# Tuning an antibody Fv against a molybdopterin synthase sulfur carrier subunit

The starting design is an antibody Fv that sits on the molybdopterin synthase sulfur carrier subunit from Alteromonadaceae, mainly through CDR-H1, CDR-H2 and CDR-L3. None of these binders has been made or tested; structures and binding effects alike are predictions.

Target: MITVKTFAQVRELSGCGQLQVPFEAGLDVASLILRLQQQSPAWHDALEGTVLCAVNQTLCDSSALLNENDEVAFFPPVTGG

Starting design: VH: QVQLQESGPGLVKPSETLSLTCTVSGFSGKYYYDHWVRQAPGKGLEWLGVIEDDGATLVNTPFTSRLTISVDTSKNQFSLKLSSVTAADTAVYYCARQDDYGDIHWGQGTLVTVSS VL: EIVLTQSPDFQSVTPKEKVTITCRASQSVEKAFHWYQQKPDQSPKLLIKHADELESGIPSRFSGSGSGTDFTLTINSLEAEDAATYYCQQGYYPLWTFGQGTKLEIK

The two are predicted to dock like this:
Amino acid sequence: MITVKTFAQVRELSGCGQLQVPFEAGLDVASLILRLQQQSPAWHDALEGTVLCAVNQTLCDSSALLNENDEVAFFPPVTGG
Amino acid sequence: QVQLQESGPGLVKPSETLSLTCTVSGFSGKYYYDHWVRQAPGKGLEWLGVIEDDGATLVNTPFTSRLTISVDTSKNQFSLKLSSVTAADTAVYYCARQDDYGDIHWGQGTLVTVSS
Amino acid sequence: EIVLTQSPDFQSVTPKEKVTITCRASQSVEKAFHWYQQKPDQSPKLLIKHADELESGIPSRFSGSGSGTDFTLTINSLEAEDAATYYCQQGYYPLWTFGQGTKLEIK
Repeated sequence: MITVKTFAQVRELSGCGQLQVPFEAGLDVASLILRLQQQSPAWHDALEGTVLCAVNQTLCDSSALLNENDEVAFFPPVTGG
Repeated sequence: QVQLQESGPGLVKPSETLSLTCTVSGFSGKYYYDHWVRQAPGKGLEWLGVIEDDGATLVNTPFTSRLTISVDTSKNQFSLKLSSVTAADTAVYYCARQDDYGDIHWGQGTLVTVSS
Repeated sequence: EIVLTQSPDFQSVTPKEKVTITCRASQSVEKAFHWYQQKPDQSPKLLIKHADELESGIPSRFSGSGSGTDFTLTINSLEAEDAATYYCQQGYYPLWTFGQGTKLEIK
């Protein structure tokens, strides 16, 4: 299982602060985003545009491979107004 | 006027748990991040972690096994627990709140000494 | 992780000189960037927020500039009381990072 956590506007738009997603070999962050976006229009909107990600609290890009029990966090940048 | 105040014991014995609470007053924003930062004597500033009002957290990599951050929105408080402390954890601990415009409001800091 | 690298690590300076401290971010933080001053045995004090906004109560000899990855703190006419360690910080990202610090001493 992959634990997904969301922050700020991503949490508000998706309506979901945390969920579990089944792990499978070869899953990467890009594929995880697509799965989440297919769950609902809310998830599609929440992950559209500039969204940052961290795997196990380390910044990553969408090509990062996931492992069993990984934690993936999604959040917007704080632009300062 | 936004104010943050750290509270908790100033002396903690080695191997025990350091516990601090930050109380926030005068904040009117809807969206924010609550942070903990520390500074060991003679060292630079070290970010520890962040929490949102629903309990979602990110913790700096060196602390993932020892640090817990929690929130009590009904009391306008957020807290830090650092387990298994050593002398290396002696530091001034700061709480801070960042709003969605990027403005950061800092506490005064509280010294925690880890000593027998 | 967004790494902030300050330059120089240390500088010995003469009063009334112009002093420039730089900080480089490993990726763009836009203007979500802040400067702090810390004197011995004191807590850090915010000088500049959002790259170039002077904090209330800070003398006008301090100024900040930059956007993206390259940031500068300037002290236009150094005073003896400005001997301190200076830190940069990015807040673009909820995983905050700080520069390693720049220590200014008076000759």

Numbering is sequential along each chain. Heavy-chain Tyr33, Ala56 and Leu58 gather around target Phe7, a strand residue, while heavy-chain Glu52, Asp53 and Asp54 form salt bridges with target Arg11 on a helix. Light-chain Tyr92, Tyr93 and Pro94 cover a hydrophobic patch formed by target Leu52, Leu59 and Phe75. Each round edits the best design so far, called the template.

## Round 1: heavy-chain Leu58Phe / light-chain Tyr93Phe

Phenylalanine at both positions is predicted to be harmful. In the template, heavy-chain Leu58 rests on target Phe7 and light-chain Tyr93 covers the hydrophobic patch. The variant cannot be placed reliably, so its contacts offer no explanation.

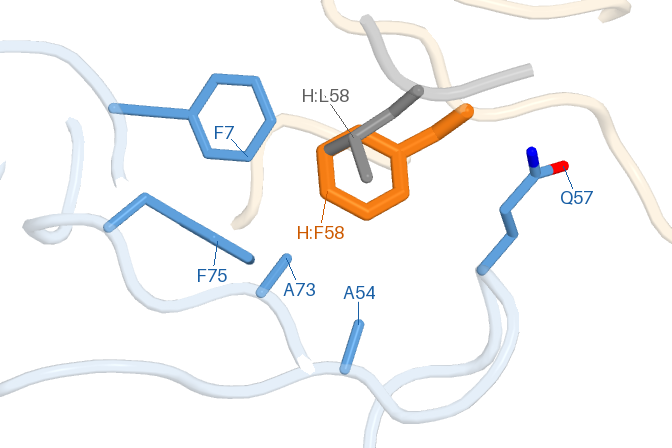
Heavy-chain Leu58Phe, with the old side chain gray, the new one orange, and target residues including Phe7 and Phe75 blue. Dashes in these pictures mark polar contacts in a single prediction; the text goes by what most predictions agree on, which may be fewer bonds.

## Round 2: heavy-chain Tyr33Ala/Gln98Trp

With Tyr33Ala/Gln98Trp, the modelled interaction gets weaker. Alanine removes a ring that lies against target Phe7, Ala8 and Val78, while tryptophan adds bulk where glutamine only grazes that valine. Either could matter, and no dependable pose emerges.

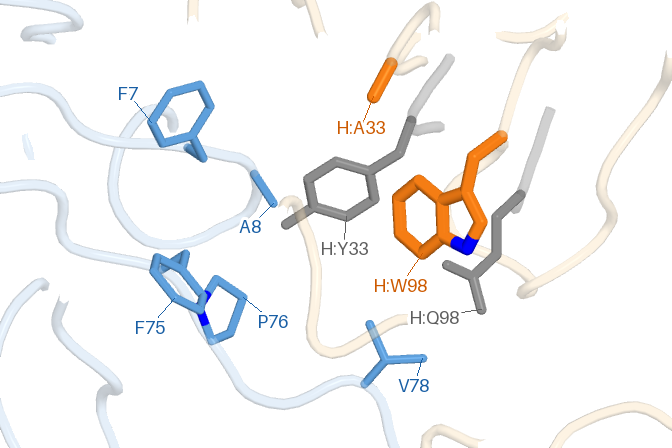
Heavy-chain Tyr33Ala/Gln98Trp beside target Phe7, Ala8 and Val78.

## Round 3: heavy-chain Glu52Asp/Asp54Gly

Glu52Asp/Asp54Gly is predicted to stabilize the complex greatly, and both edits enter the template. The shorter aspartate stops packing against target Arg11 but keeps that salt bridge, the contact with target Phe7 and a hydrogen bond to the target Ala8 backbone. Glycine gives up its predecessor's salt bridge, and heavy-chain Tyr31 gains contact with target Ala8 and Gln9. Less crowding around the arginine may let the loop settle, though neither edit is isolated.

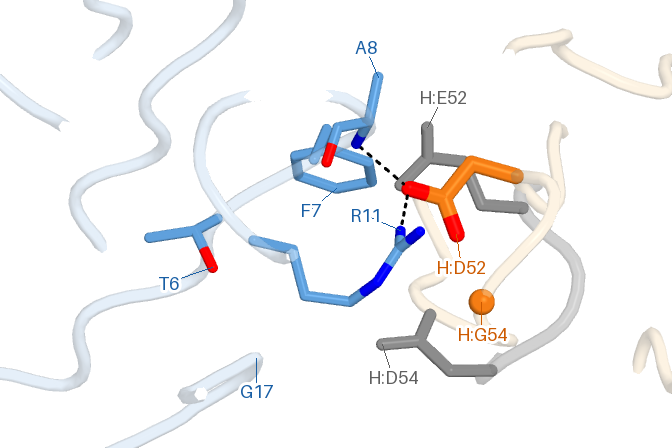
Heavy-chain Glu52Asp/Asp54Gly with target Phe7, Ala8 and Arg11.

## Round 4: heavy-chain Gly54Ala / light-chain Tyr92His

This pair makes the Fv less likely to bind, by the model. Alanine puts a methyl against target Arg11. Histidine trades the tyrosine's contacts with target Leu52 and Leu59 for target Pro77 and a backbone hydrogen bond with target Val78. Reduced cover of the leucines may contribute, as may a lost salt bridge between heavy-chain Lys30 and target Glu12.

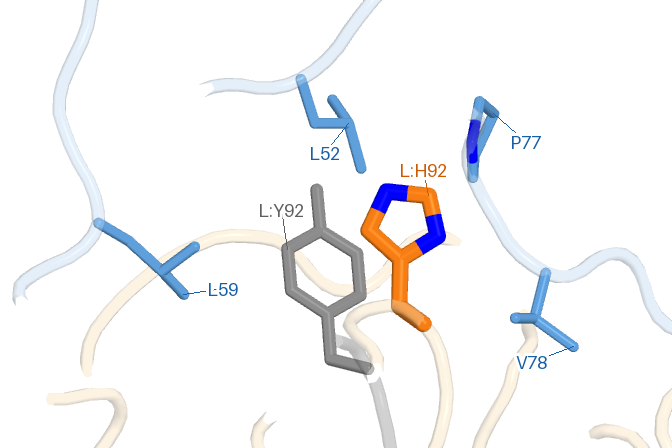
Light-chain Tyr92His among target Leu52, Leu59, Pro77 and Val78.

## Round 5: heavy-chain Leu58Ile / light-chain Gln27Lys

Together, these edits are predicted to be helpful, and both are carried forward. Isoleucine keeps the contacts with target Phe7 and Phe75 and adds target Gln57, while the lysine finds no stable partner here. Light-chain Ile2 also meets target Leu59. A better fit of the branched side chain is plausible, although the lysine could contribute indirectly.

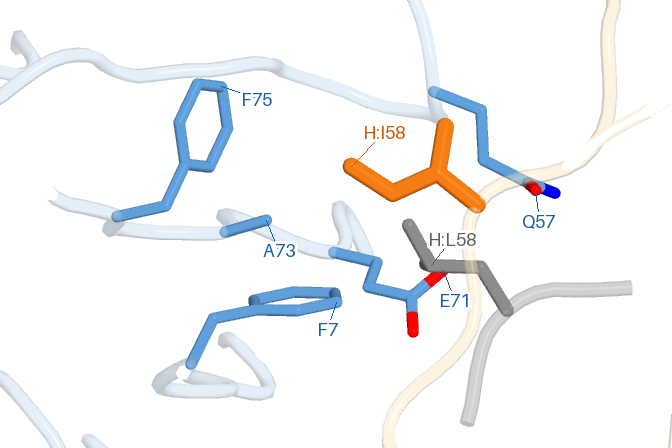
Heavy-chain Leu58Ile near target Phe7, Gln57 and Phe75.

## Round 6: heavy-chain Ile58Thr/Asp99Tyr

Ile58Thr/Asp99Tyr is predicted to destabilize the complex severely. Threonine brings a hydroxyl to where isoleucine meets target Phe7 and Phe75, and tyrosine enlarges a residue that only brushes target Val78. Lost hydrophobic packing is a reasonable guess, but there is no trustworthy pose to check.

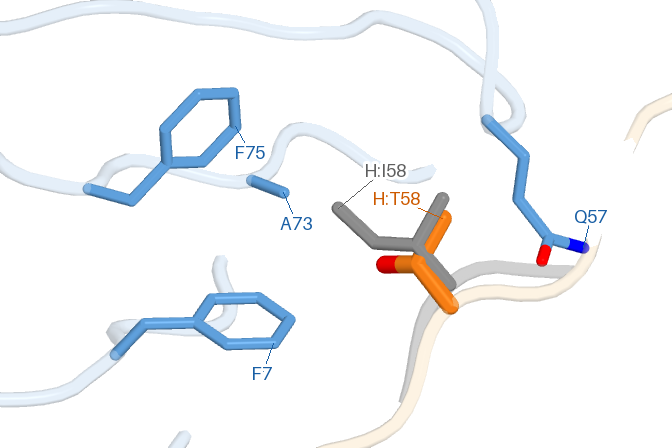
Heavy-chain Ile58Thr laid onto the template's pose, with target Phe7, Gln57 and Phe75.

## Round 7: heavy-chain Ala56Val/Val59Tyr

The modelled interaction weakens with Ala56Val/Val59Tyr. The new valine reaches target Lys5 and Gly17 as well as Phe7. Tyrosine keeps the backbone hydrogen bond to target Gln57, but its ring adds no contact. Meanwhile, light-chain Ile2 and Leu95 lose target Leu59, which may outweigh the local gain.

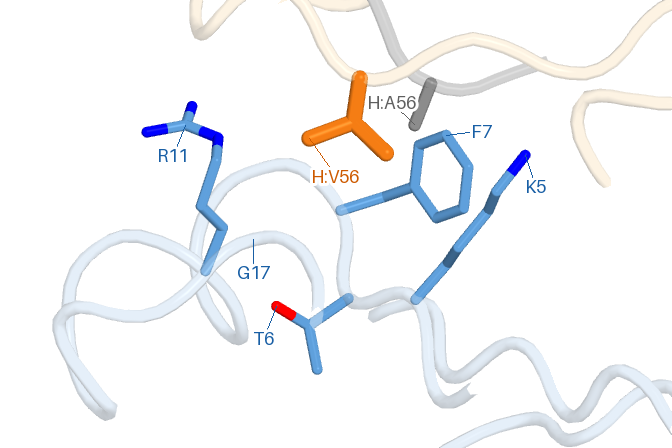
Heavy-chain Ala56Val beside target Lys5, Phe7 and Gly17.

## Round 8: heavy-chain Tyr33Arg/Gly54Leu

By the model, Tyr33Arg/Gly54Leu is far less likely to bind. Arginine hydrogen-bonds to the target Pro76 backbone but abandons target Phe7 and Ala8, probably a poor exchange for aromatic packing. Leucine presses on target Arg11 where glycine leaves room, and heavy-chain Thr57 loses its backbone hydrogen bond to target Lys5.

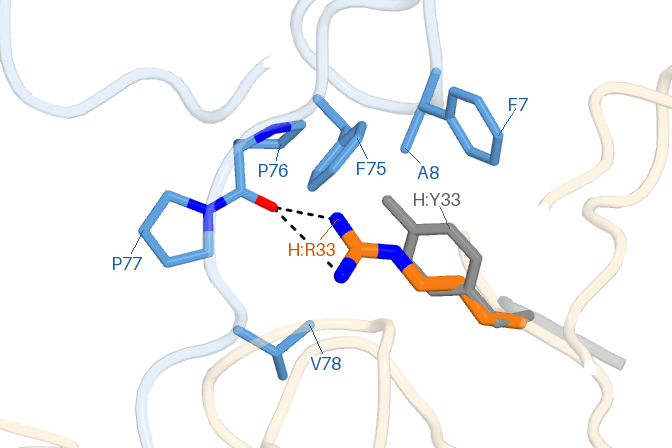
Heavy-chain Tyr33Arg with target Phe7, Ala8, Pro76 and Val78.

## Round 9: heavy-chain Ala56Val / light-chain Tyr93Ile

With this pair the modelled interaction gets much stronger, and the variant becomes the template. Valine again touches target Lys5, Phe7 and Gly17. Isoleucine holds target Leu52 and Leu59 and adds Phe75, suggesting that a compact aliphatic group suits this patch. Heavy-chain Tyr31 gains a hydrogen bond to target Glu12, and heavy-chain Tyr101 reaches target Gly81. Ala56Val also appears in round 7, so its partner edit matters, but its own contribution remains unknown.

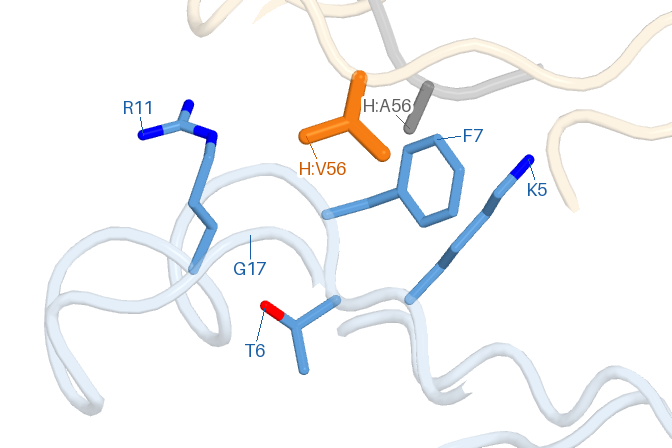
Heavy-chain Ala56Val among target Lys5, Thr6, Phe7 and Gly17.

## Round 10: heavy-chain Gly54Lys / light-chain Leu95Asn

These substitutions are predicted to be very harmful. Lysine sets a positive charge against target Arg11, and heavy-chain Asp52 loses its hydrogen bond to target Ala8. Asparagine gains a hydrogen bond to target Gln57 but drops the leucine's contact with target Phe75. Charge repulsion and lost nonpolar cover could both be responsible.

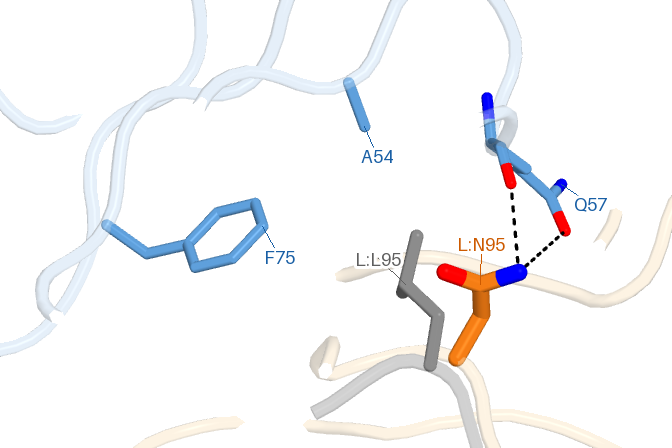
Light-chain Leu95Asn near target Ala54, Gln57 and Phe75.

## Round 11: heavy-chain Tyr31Asn / light-chain Ile93Pro

The combination is predicted to destabilize the complex. Asparagine retains target Ala8 but loses Gln9 and Glu12 on the target helix. Proline shifts from the hydrophobic patch to target Val78. Both replacements seem to lack the reach of the residues they displace.

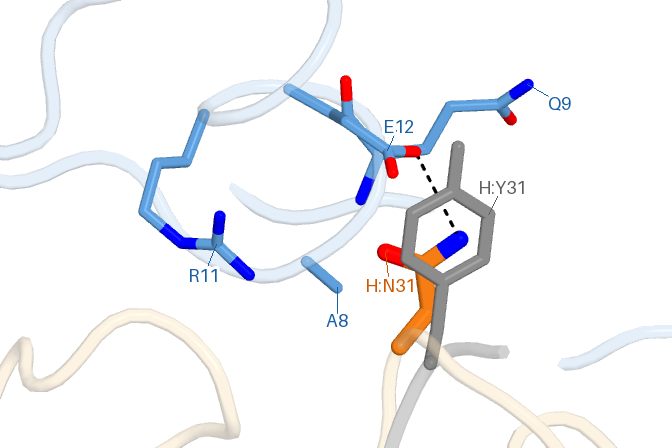
Heavy-chain Tyr31Asn beside target Ala8, Gln9 and Glu12.

## Round 12: heavy-chain Ile58Tyr / light-chain Ile93Trp

Swapping both isoleucines for aromatics makes the modelled interaction much weaker. Yet tyrosine touches more of the target and hydrogen-bonds to its Glu71, while tryptophan exchanges target Leu52 for Ala54 and Thr58. Heavy-chain Tyr101 and light-chain Glu1 lose their contacts. The large rings may nudge the Fv out of position, though the contacts do not clearly explain so large a drop.

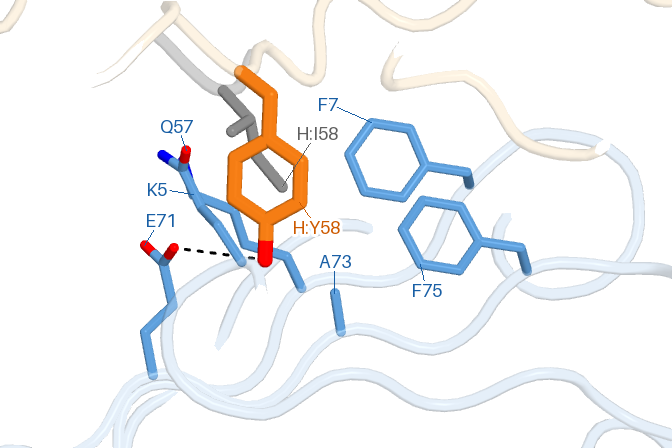
Heavy-chain Ile58Tyr with target Phe7, Gln57, Glu71 and Phe75.

## Round 13: heavy-chain Tyr33Lys/Thr57Trp

Tyr33Lys/Thr57Trp leaves the Fv much less likely to bind, by the model. Lysine loses target Phe7 and only skims Ala8, and nearby heavy-chain Tyr31 lets go of target Ala8 and Gln9. Tryptophan merely preserves the backbone hydrogen bond to target Lys5. A flexible, charged side chain appears to be a poor substitute for the ring.

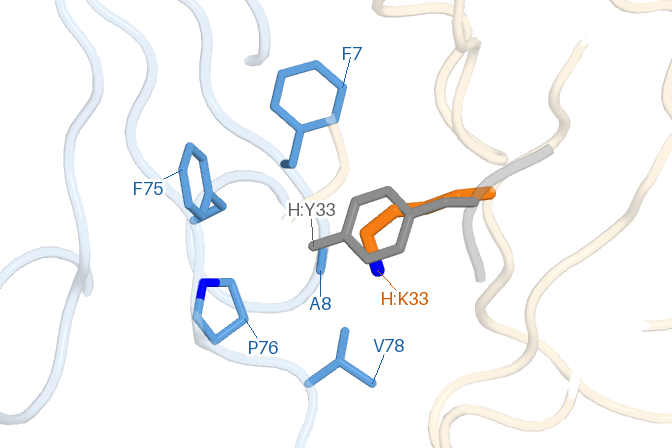
Heavy-chain Tyr33Lys near target Phe7, Ala8 and Val78.

## Round 14: heavy-chain Tyr33Val / light-chain Ser28Met

A large destabilization is predicted for this pair. Valine hardly reaches target Phe7 and loses Ala8, while methionine, like the serine before it, only grazes target Leu59. Heavy-chain Val50 picks up contact with target Phe7, apparently without compensating. Hydrophobicity alone seems insufficient at heavy-chain position 33.

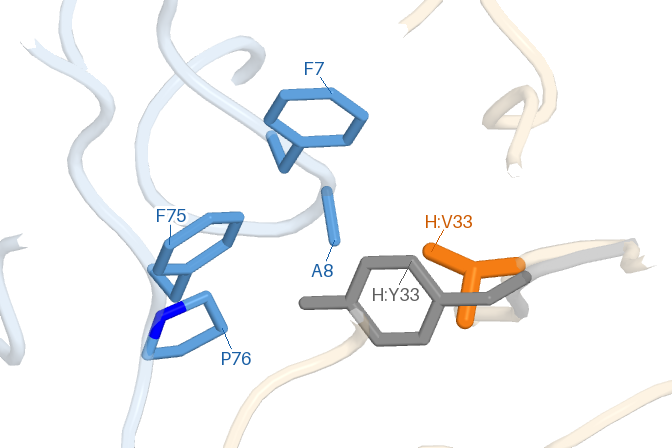
Heavy-chain Tyr33Val beside target Phe7, Ala8 and Phe75.

## Round 15: heavy-chain Tyr33Phe/Ile58Val

Tyr33Phe/Ile58Val is predicted to be harmful. Phenylalanine still lies on target Phe7 and Ala8, and valine on target Phe7 and Gln57, so the contacts do not account for the result. Removing a hydroxyl and a methyl may loosen the fit without changing the neighbours.

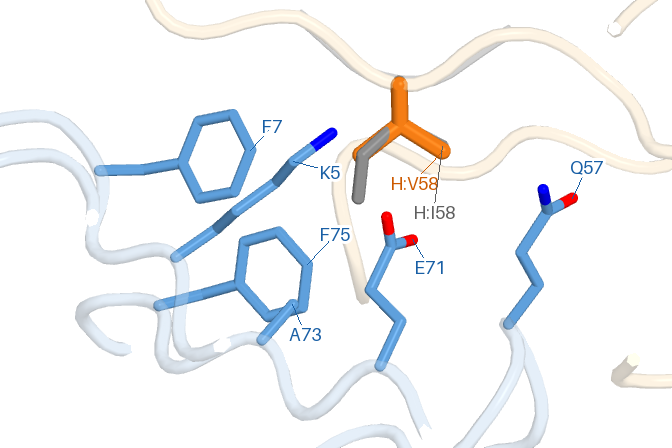
Heavy-chain Ile58Val with target Phe7, Gln57 and Phe75.

## Round 16: heavy-chain Asp53Asn / light-chain Pro94Leu

The modelled interaction weakens sharply with these edits. Neutral asparagine cannot keep the salt bridge to target Arg11. Leucine retains target Phe75 and reaches Phe7, which heavy-chain Tyr33 now loses. The missing charge, the loss of proline's hold on the loop shape, or both may be responsible.

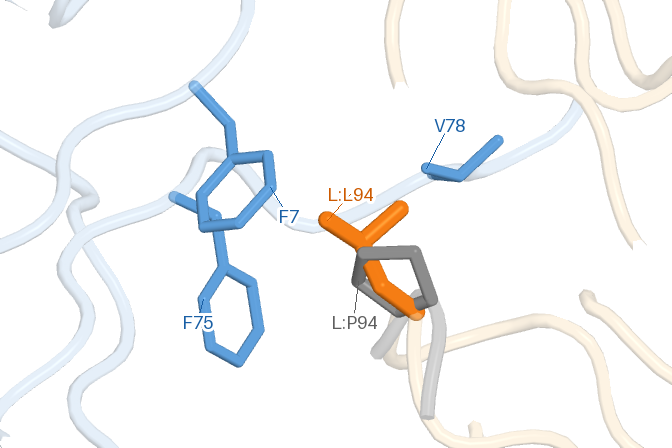
Light-chain Pro94Leu among target Phe7, Phe75 and Val78.

## Round 17: heavy-chain Tyr101Leu / light-chain Ile93Phe

This variant is less likely to bind, by the model. Leucine loses the tyrosine's contact with target Gly81 and only brushes target Thr79. Phenylalanine keeps target Leu59 and Phe75 but misses Leu52, as tryptophan does, again suggesting that isoleucine fits the patch better.

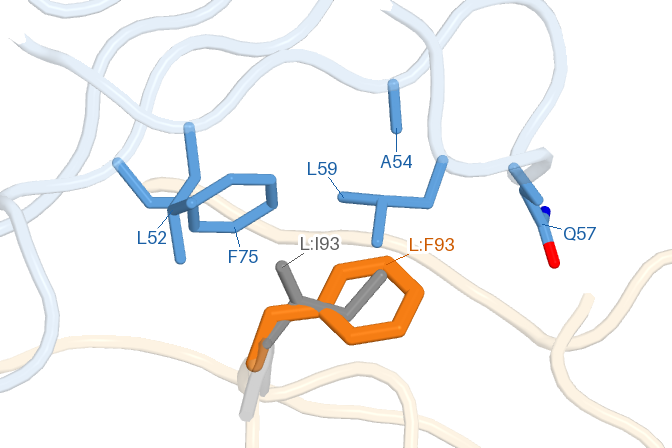
Light-chain Ile93Phe near target Leu52, Leu59 and Phe75.

## What the predictions favor

The best design is the round 9 variant, predicted to bind far better than the start and with a confidently modelled interface. It carries heavy-chain Glu52Asp/Asp54Gly/Ala56Val/Leu58Ile and light-chain Gln27Lys/Tyr93Ile.

Final design: VH: QVQLQESGPGLVKPSETLSLTCTVSGFSGKYYYDHWVRQAPGKGLEWLGVIDDGGVTIVNTPFTSRLTISVDTSKNQFSLKLSSVTAADTAVYYCARQDDYGDIHWGQGTLVTVSS VL: EIVLTQSPDFQSVTPKEKVTITCRASKSVEKAFHWYQQKPDQSPKLLIKHADELESGIPSRFSGSGSGTDFTLTINSLEAEDAATYYCQQGYIPLWTFGQGTKLEIK

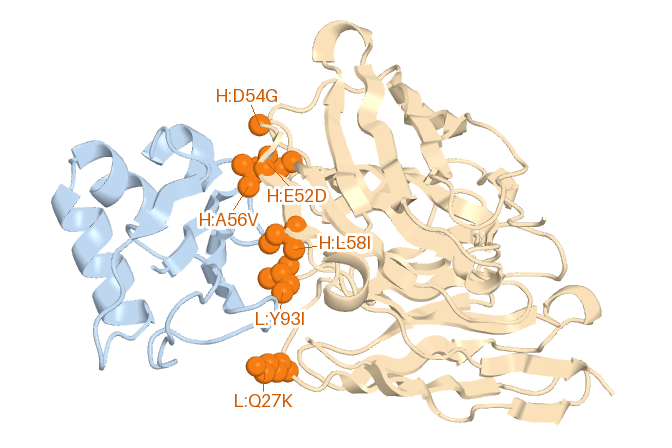
The final complex, with the target pale blue, the binder pale orange and side chains that differ from the start as orange spheres.

Because the edits come in pairs, preferences at single positions are inferences. Around target Phe7, the predictions favor tyrosine at heavy-chain 33 and isoleucine at 58, with valine accommodated at 56. Along the target helix, they favor heavy-chain Tyr31, aspartates at 52 and 53 to pair with target Arg11, and glycine at 54 to leave it room. Over target Leu52, Leu59 and Phe75, they favor the largely nonpolar surface of light-chain Tyr92, Ile93, Pro94 and Leu95.

They disfavor replacing heavy-chain Tyr33, adding a side chain at heavy-chain 54, putting aromatic rings at heavy-chain 58 or light-chain 93, and trading snug hydrophobic packing for an extra hydrogen bond.